Interviewer: The target is a C2 domain-containing protein from Musaceae, possibly just one domain of it: MERTATTVEITIISAEELRHGRRPLDKGAFVAVRSGSDTHSQVATGVDRDGGGYPCWNEKLTMTLPPSARSMSVGVYCRSKMGAGAARAVAAAEVPVSDFLWLEDYLHLLSYKLRDSNGVGNGIINFSVRVIGGEGKRGACLCV

The starting design is a minibinder of 81 residues: DDLRLFKAPIKDLGNGKISVIVIYEDKDGNEYELTFEAPADLLEEILPLLRSSSGKNIRDLVDNFLKKKGVDFELKVKKLN

The two are predicted to dock like this:
Amino acid sequence: MERTATTVEITIISAEELRHGRRPLDKGAFVAVRSGSDTHSQVATGVDRDGGGYPCWNEKLTMTLPPSARSMSVGVYCRSKMGAGAARAVAAAEVPVSDFLWLEDYLHLLSYKLRDSNGVGNGIINFSVRVIGGEGKRGACLCV
Amino acid sequence: DDLRLFKAPIKDLGNGKISVIVIYEDKDGNEYELTFEAPADLLEEILPLLRSSSGKNIRDLVDNFLKKKGVDFELKVKKLN
Repeated sequence: MERTATTVEITIISAEELRHGRRPLDKGAFVAVRSGSDTHSQVATGVDRDGGGYPCWNEKLTMTLPPSARSMSVGVYCRSKMGAGAARAVAAAEVPVSDFLWLEDYLHLLSYKLRDSNGVGNGIINFSVRVIGGEGKRGACLCV
Repeated sequence: DDLRLFKAPIKDLGNGKISVIVIYEDKDGNEYELTFEAPADLLEEILPLLRSSSGKNIRDLVDNFLKKKGVDFELKVKKLN
């Protein structure tokens, strides 16, 4: 019996209370999702330039999780201007795949605290996950 | 407030309704399961409501929100631990 990878639709909804140091984030923010160290499996939103510390994307991303994946990383990054320079990490959450793979007929709305590289809390990320592929069962059809 | 994480499985019941299950933890570490049905078009308002709760008020916040929207509903709450 061969396990297959699971394809999920991730809707990155919004973030809240993002900061740069002690000040509200004032740069454009985007979200990248990855399931390990392979950057070729990374998917990302566009940049929200208007929301500051409260960006809103409502952007759907599709990602295939390998059968061995135990978590996915949801990271918030910023740029000082469009396309120039390297993106800077703001904060991230490690999301156990078990939080959204246990019920295939459901849309899973999830909210996590984000933490910076020092483990200090910085913001909240809001997103949903729906299984749209895989070997086990047909995913739920919830048109939202 | 101290809501660290919520998980809210939502199921499409058909006819424009959703079933919502919320698993959350209050500030004392008690875990709860809150279950209700709502029109599907309220989804975008329900998510921020859940995030704004202090844990101790989630039941009241959902109840008041649904009443304000005129939703005919049944709120079920079960302590898990």

Where do the two meet?

Designer: The binder's first strand lies along the target's strand from L107 to S111, joined by backbone hydrogen bonds, and reaches the target's D99, W102, L103 and Y106. The binder's first helix touches the target's L109 and N126. Every structure and effect here is predicted, and nothing is measured. Each mutant is compared with the template, meaning the best design up to that point.

Interviewer: Can you tell me if the F6K edit makes this a weaker binder?

Designer: Yes, it is predicted to be weaker. The binder's F6, in the first strand, rests against the target's L109 and S111. Lysine puts a flexible, charged chain where an aromatic ring covers a leucine, which probably costs nonpolar contact. The mutant cannot be placed reliably on the target, so that remains an inference.

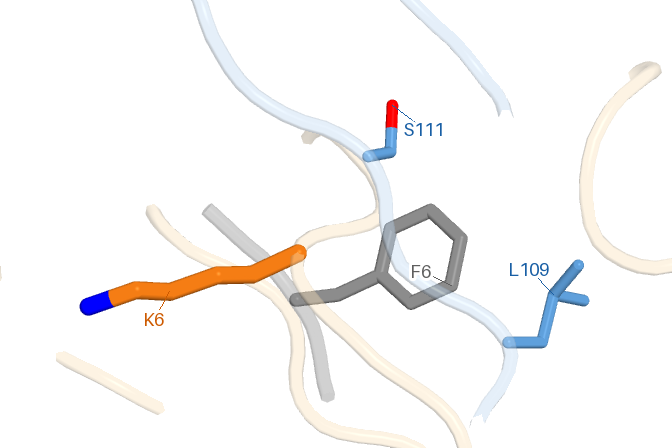
The F6K edit beside the target's L109 and S111, with the old side chain in gray, the new one in orange and target residues in blue. In every panel, a dashed line is a polar contact in that particular model; a bond that most other predictions lack is treated as absent in the text.

Interviewer: Does the K11E mutant enhance binding to the target?

Designer: No, it reduces predicted binding. The binder's K11, further along that strand, lies against the target's Y106. Glutamate is shorter and reverses the charge, which may be unwelcome near the target's acidic D105. The mutant's position is too uncertain to confirm this.

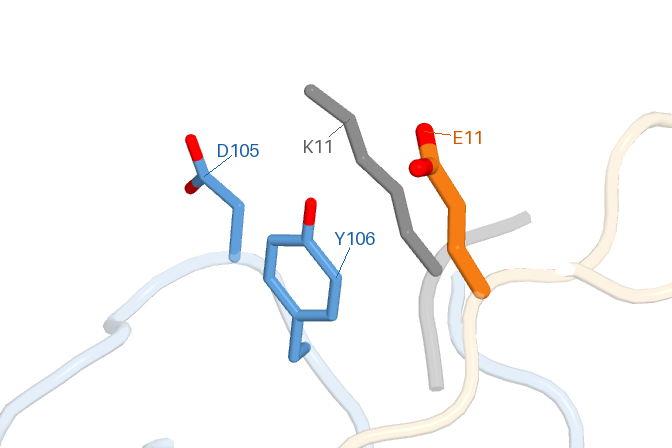
The K11E edit with the target's D105 and Y106.

Interviewer: Following P9V, how does the binder compare with the template?

Designer: It is expected to bind worse. The binder's P9, also in the first strand, nestles among the target's W102, L103, Y106 and H108. Valine is nonpolar too, so what it lacks is probably proline's ring shape or its restraint on the backbone. No dependable arrangement of the complex emerges for this mutant.

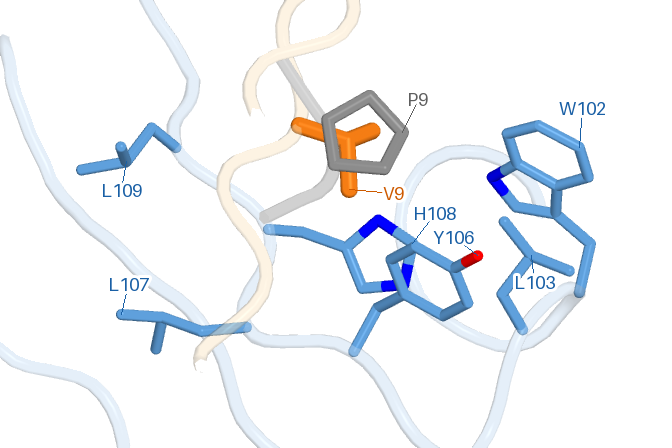
The P9V mutant laid onto the earlier design's pose, with the target's W102, L103, Y106, L107, H108 and L109.

Interviewer: Is it correct to say that the A8G mutant outperforms the template?

Designer: No, it underperforms in the prediction. The binder's A8 makes a backbone hydrogen bond with the target's L109, part of the pairing between the strands. Glycine could make the same bond, but its flexibility tends to loosen a strand. That is a plausible cause, although how the mutant sits is unresolved.

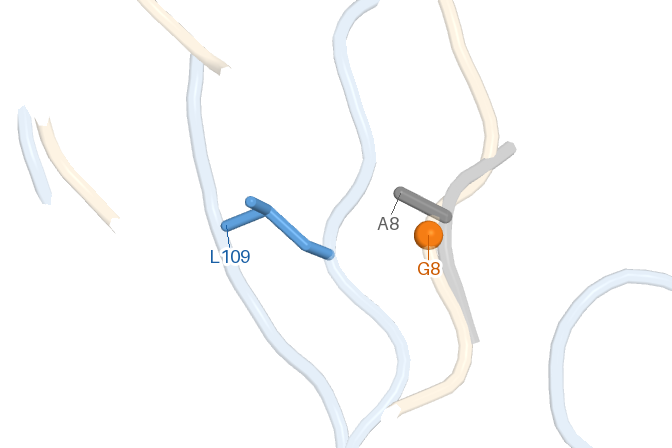
The A8G edit with the target's L109.

Interviewer: I wonder whether I21Q makes it a weaker binder.

Designer: Yes, the computed binding is weaker. The binder's I21 belongs to the second strand and only grazes the target's Y106, and the mutant has no trustworthy placement. Direct contact explains little here. Perhaps isoleucine supports the binder's own fold in a way that polar glutamine cannot.

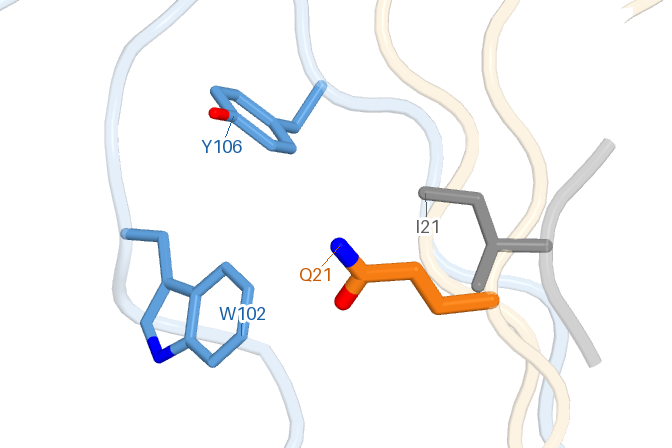
The I21Q edit with the target's W102 and Y106.

Interviewer: Does I10M enhance binding?

Designer: No, predicted binding is essentially unaltered, so the starting design remains the template. In the binder's first strand, both isoleucine and methionine make a backbone hydrogen bond with the target's L107 and touch its L109. One sizeable nonpolar side chain seems able to stand in for the other.

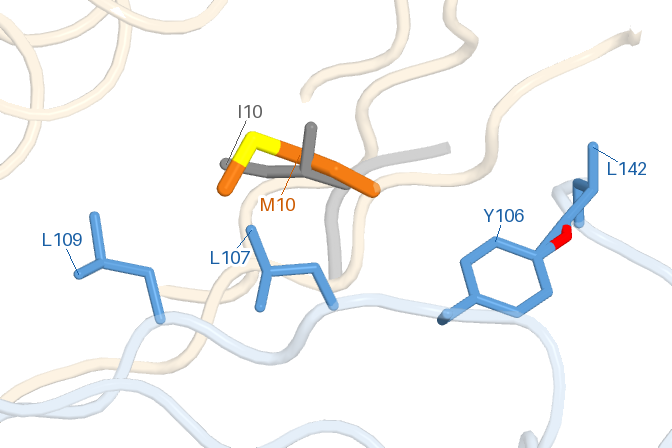
The I10M edit with the target's Y106, L107, L109 and L142.

Interviewer: After P48Q, how does the mutant compare with the template?

Designer: It is predicted to bind far better, and it becomes the template. Position 48 is in the binder's first helix, where neither proline nor glutamine keeps a consistent hold on the target. The new contacts appear elsewhere: the binder's R4 meets the target's D99, its L5 the target's K113, and its I23 the target's W102. Proline lacks the backbone hydrogen that helices use for bonding, so glutamine may let the helix settle and seat the whole binder better.

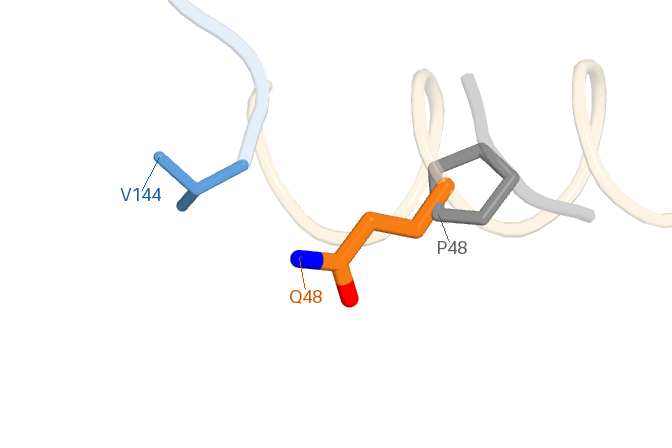
The P48Q edit with the target's V144, the old binder laid onto the new pose.

Interviewer: Would it be correct to say that I21M outperforms this new template?

Designer: No, it is predicted to underperform by a wide margin. In the binder's second strand, I21 brushes the target's L103 and Y106, while methionine brushes its W102 and L103. The binder's K11 gains a salt bridge to the target's D105, and its K7 loses contact with the target's W102. These shifts hardly explain so large a drop. Since glutamine also does worse, isoleucine's branched, strand-favoring shape may be what matters.

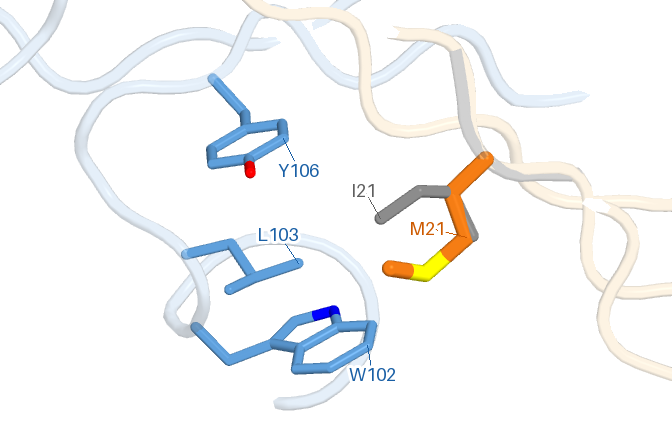
The I21M edit with the target's W102, L103 and Y106.

Interviewer: Might S54R make this a weaker binder?

Designer: It is predicted to be stronger, in fact, and the edit is carried forward. In a binder loop, S54 makes a hydrogen bond to the target's E16. Arginine forms salt bridges with the target's E16 and E17 and lies against its E17 and I124. A long, positively charged side chain plausibly suits that acidic patch, at least in this template.

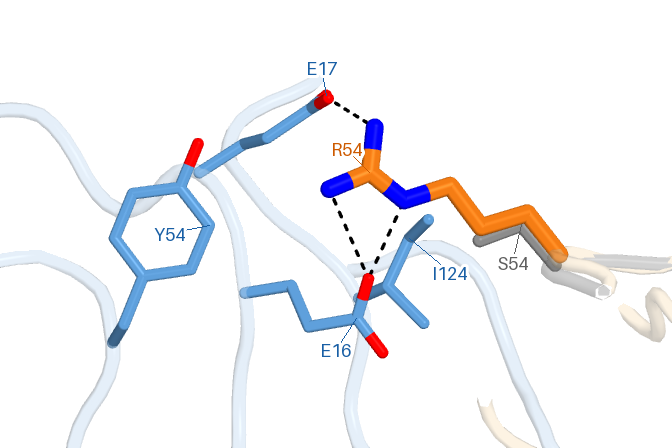
The S54R edit with the target's E16, E17, Y54 and I124.

Interviewer: Does the R51A mutant enhance binding?

Designer: Yes, it enhances modelled binding, so the template now holds P48Q, S54R and R51A. The binder's R51, in the first helix, leans on the target's I13, L109 and N126. Alanine still touches N126 and makes a hydrogen bond to it through the backbone. The binder's L47 gains contact with the target's L107, while its R4 and K7 lose close packing against the target's D99, and its P9 against the target's H108. Removing a charge from a largely nonpolar patch may outweigh those losses.

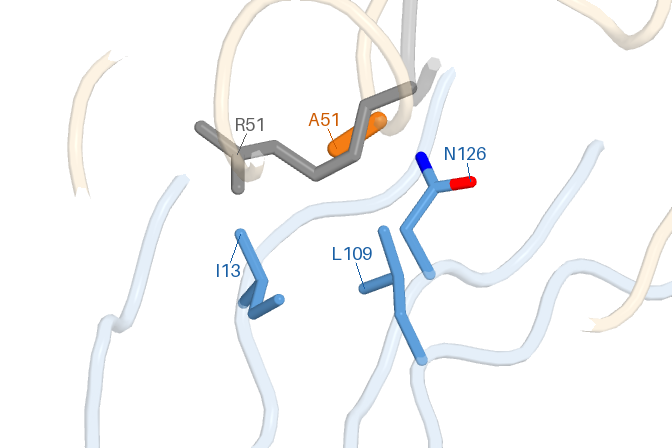
The R51A edit with the target's I13, L109 and N126.

Interviewer: Following A8K, how does binding compare with the template's?

Designer: It is computed to be far worse. The binder's A8 pairs with the backbone of the target's L109, whereas the lysine mutant finds no convincing fit. With glycine also unfavorable, I infer that this strand position needs a residue that is small without being too flexible. Lysine's length or charge may disturb the pairing.

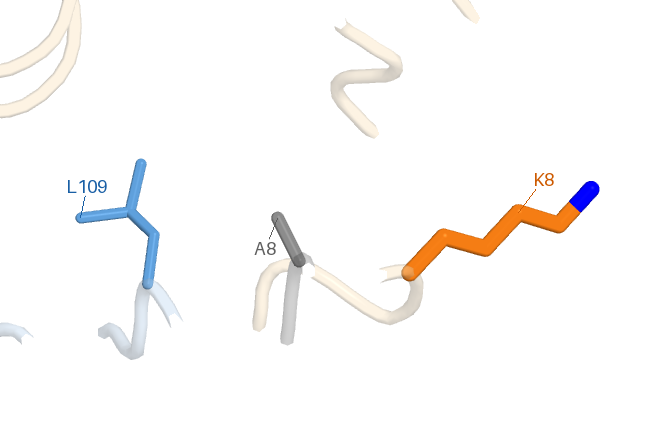
The A8K edit with the target's L109.

Interviewer: Is it fair to say that R4V outperforms the template?

Designer: No, its predicted binding falls far short. The binder's R4, in the loop before the first strand, forms a salt bridge with the target's D99 and rests on its Y112. Valine keeps the tyrosine contact but has no charge to offer the aspartate. The lost bridge is the likely cause, and a new contact between the binder's K7 and the target's L110 does not make up for it.

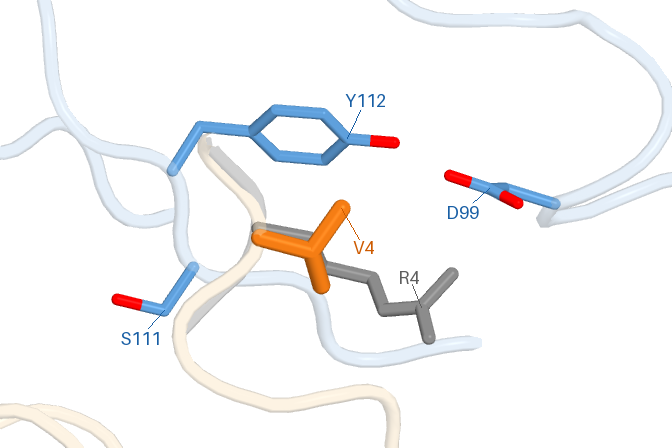
The R4V edit with the target's D99, S111 and Y112.

Interviewer: Could you tell me whether A51F weakens the binder?

Designer: It is predicted to be about equivalent, so alanine stays. From the binder's helix, phenylalanine spreads over the target's I13, L109, S111 and N126, but lacks alanine's backbone hydrogen bond to N126. The binder's K7, A8 and P9 gain contacts, while its L47 and L50 lose the target's L107 and L109, respectively. There is apparently room for a ring, with gains and losses roughly cancelling.

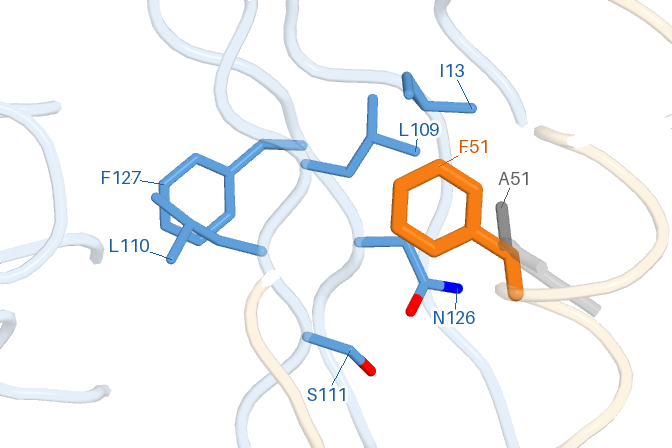
The A51F edit with the target's I13, L109, L110, S111, N126 and F127.

Interviewer: Does A51T enhance binding?

Designer: No, expected binding is about the same. Threonine in this helix position touches the target's L109 and N126 without the backbone hydrogen bond, and the binder's K7 settles against the target's D99. Alanine, threonine and phenylalanine differ widely in size yet fare alike, which suggests that arginine's drawback is its charge more than its bulk.

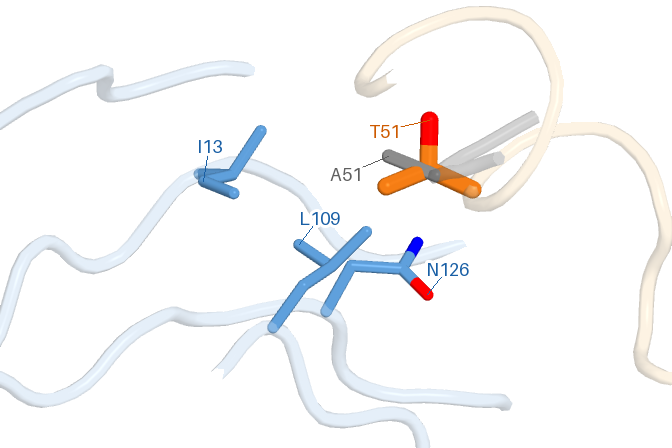
The A51T edit with the target's I13, L109 and N126.

Interviewer: With I10Q, how does the binder compare with the template?

Designer: It is predicted to bind far worse. Glutamine keeps the first strand's backbone hydrogen bond to the target's L107 and even presses against that leucine, while the binder's L47 loses touch with it. The binder's R4 and P9 gain contacts with the target's D99 and H108, respectively. The contacts alone do not account for the drop, but a polar amide may be costly to bury in these nonpolar surroundings.

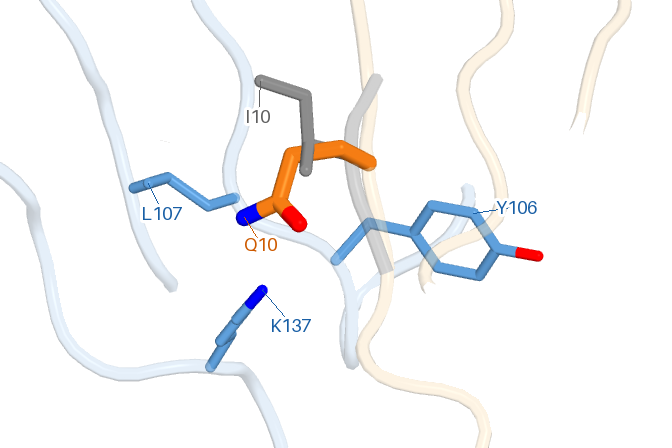
The I10Q edit with the target's Y106, L107 and K137.

Interviewer: Is it correct that the I10L mutant outperforms the template?

Designer: No, predicted performance is on par, and isoleucine stays. Leucine preserves the backbone bond to the target's L107. The binder's R4 and K7 gain packing against the target's D99, and its P9 against the target's H108, while its L3 loses packing against the target's K113. Taken with methionine and glutamine, this suggests that position 10 needs nonpolar character more than an exact shape.

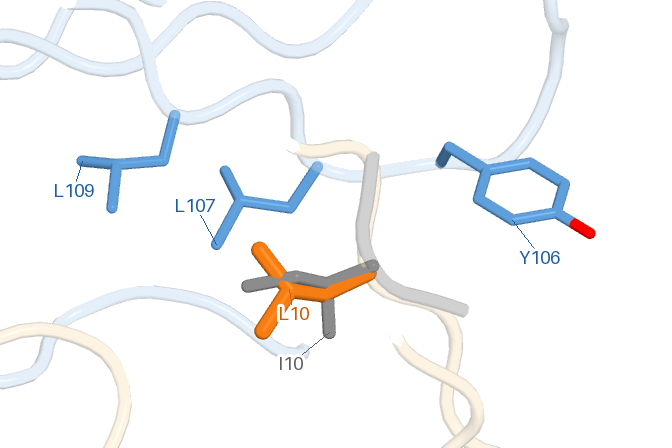
The I10L edit with the target's Y106, L107 and L109.

Interviewer: I wonder if K7W makes it a weaker binder.

Designer: No weaker, just comparable in the prediction, and the template is unchanged. The binder's K7, in the first strand, forms a salt bridge with the target's D99 and touches its W102. Tryptophan instead lies against the target's D99, L103, H108 and L110, with hydrogen bonds to H108 and the backbone of D99. The binder's P9 loses the target's L103. The broad ring seems to repay roughly what is given up.

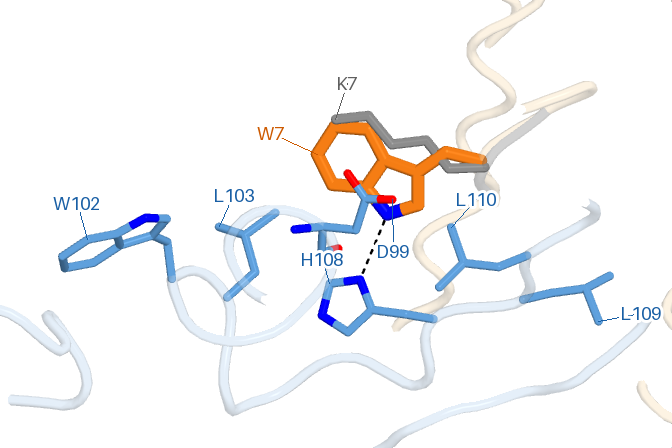
The K7W edit with the target's D99, W102, L103, H108, L109 and L110.

Interviewer: Does the R54S mutant enhance binding?

Designer: No, computed binding is roughly unaltered, so arginine is kept. The binder's loop trades its salt bridges to the target's E16 and E17, and its contact with the target's I124, for a hydrogen bond to E16. Elsewhere, the binder's D1 gains a salt bridge with the target's R115, which may compensate. Arginine's earlier advantage comes in a binder that still has R51, so its value may depend on the neighboring residues.

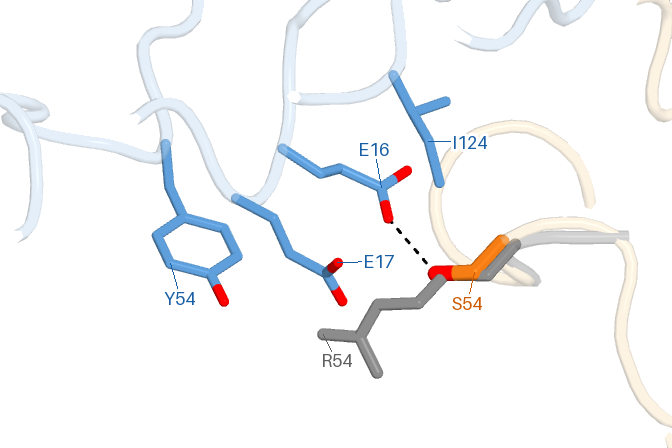
The R54S edit with the target's E16, E17, Y54 and I124.

Interviewer: Following P9L, how does the mutant compare with the template?

Designer: It is expected to bind worse. Here the binder's P9 fits against the target's W102, L103 and Y106. Leucine keeps Y106 and reaches the target's H108, but leaves W102 and L103. The binder's K7 also loses its salt bridge to the target's D99, and gains elsewhere, including a hydrogen bond from the binder's Q48 to the target's N58, do not compensate. As with valine, a nonpolar chain seems no substitute for the proline ring.

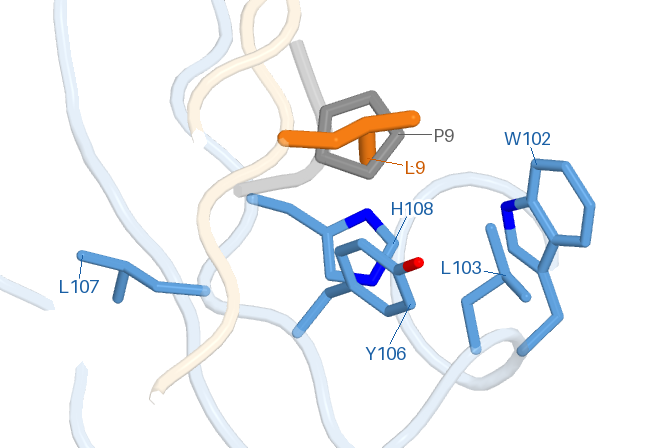
The P9L edit with the target's W102, L103, Y106, L107 and H108.

Interviewer: Which design ranks best overall?

Designer: The one carrying P48Q, R51A and S54R. It is predicted to bind far better than the start, and its interface is modelled with confidence. Its sequence is: DDLRLFKAPIKDLGNGKISVIVIYEDKDGNEYELTFEAPADLLEEILQLLASSRGKNIRDLVDNFLKKKGVDFELKVKKLN

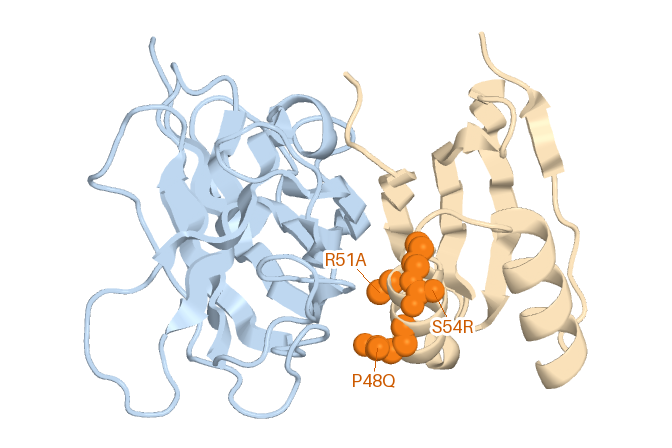
The whole final complex, with the target in pale blue, the binder in pale orange and the side chains that differ from the start as orange spheres.

Interviewer: What does this target want from a binder?

Designer: The predictions favor a strand paired with the target's own, with backbone hydrogen bonds running from the binder's L3 to I10 along the target's K113, S111, L109 and L107. On the binder, they favor arginine at 4 for the target's D99, phenylalanine at 6 over its L109, alanine at 8, and proline at 9 against its W102, L103 and Y106. Binder position 10 takes isoleucine, leucine or methionine, 11 prefers lysine to glutamate, and 7 accepts lysine or tryptophan.

In the binder's helix, L47 and L50 cover the target's L109, and the predictions favor glutamine over proline at 48 and an uncharged residue at 51. Arginine at binder position 54 complements the target's E16 and E17, though serine does about as well in the final design. The binder edits they most discourage are valine at 4, lysine at 8, polar glutamine at 10 and methionine at 21, where isoleucine is favored despite hardly meeting the target.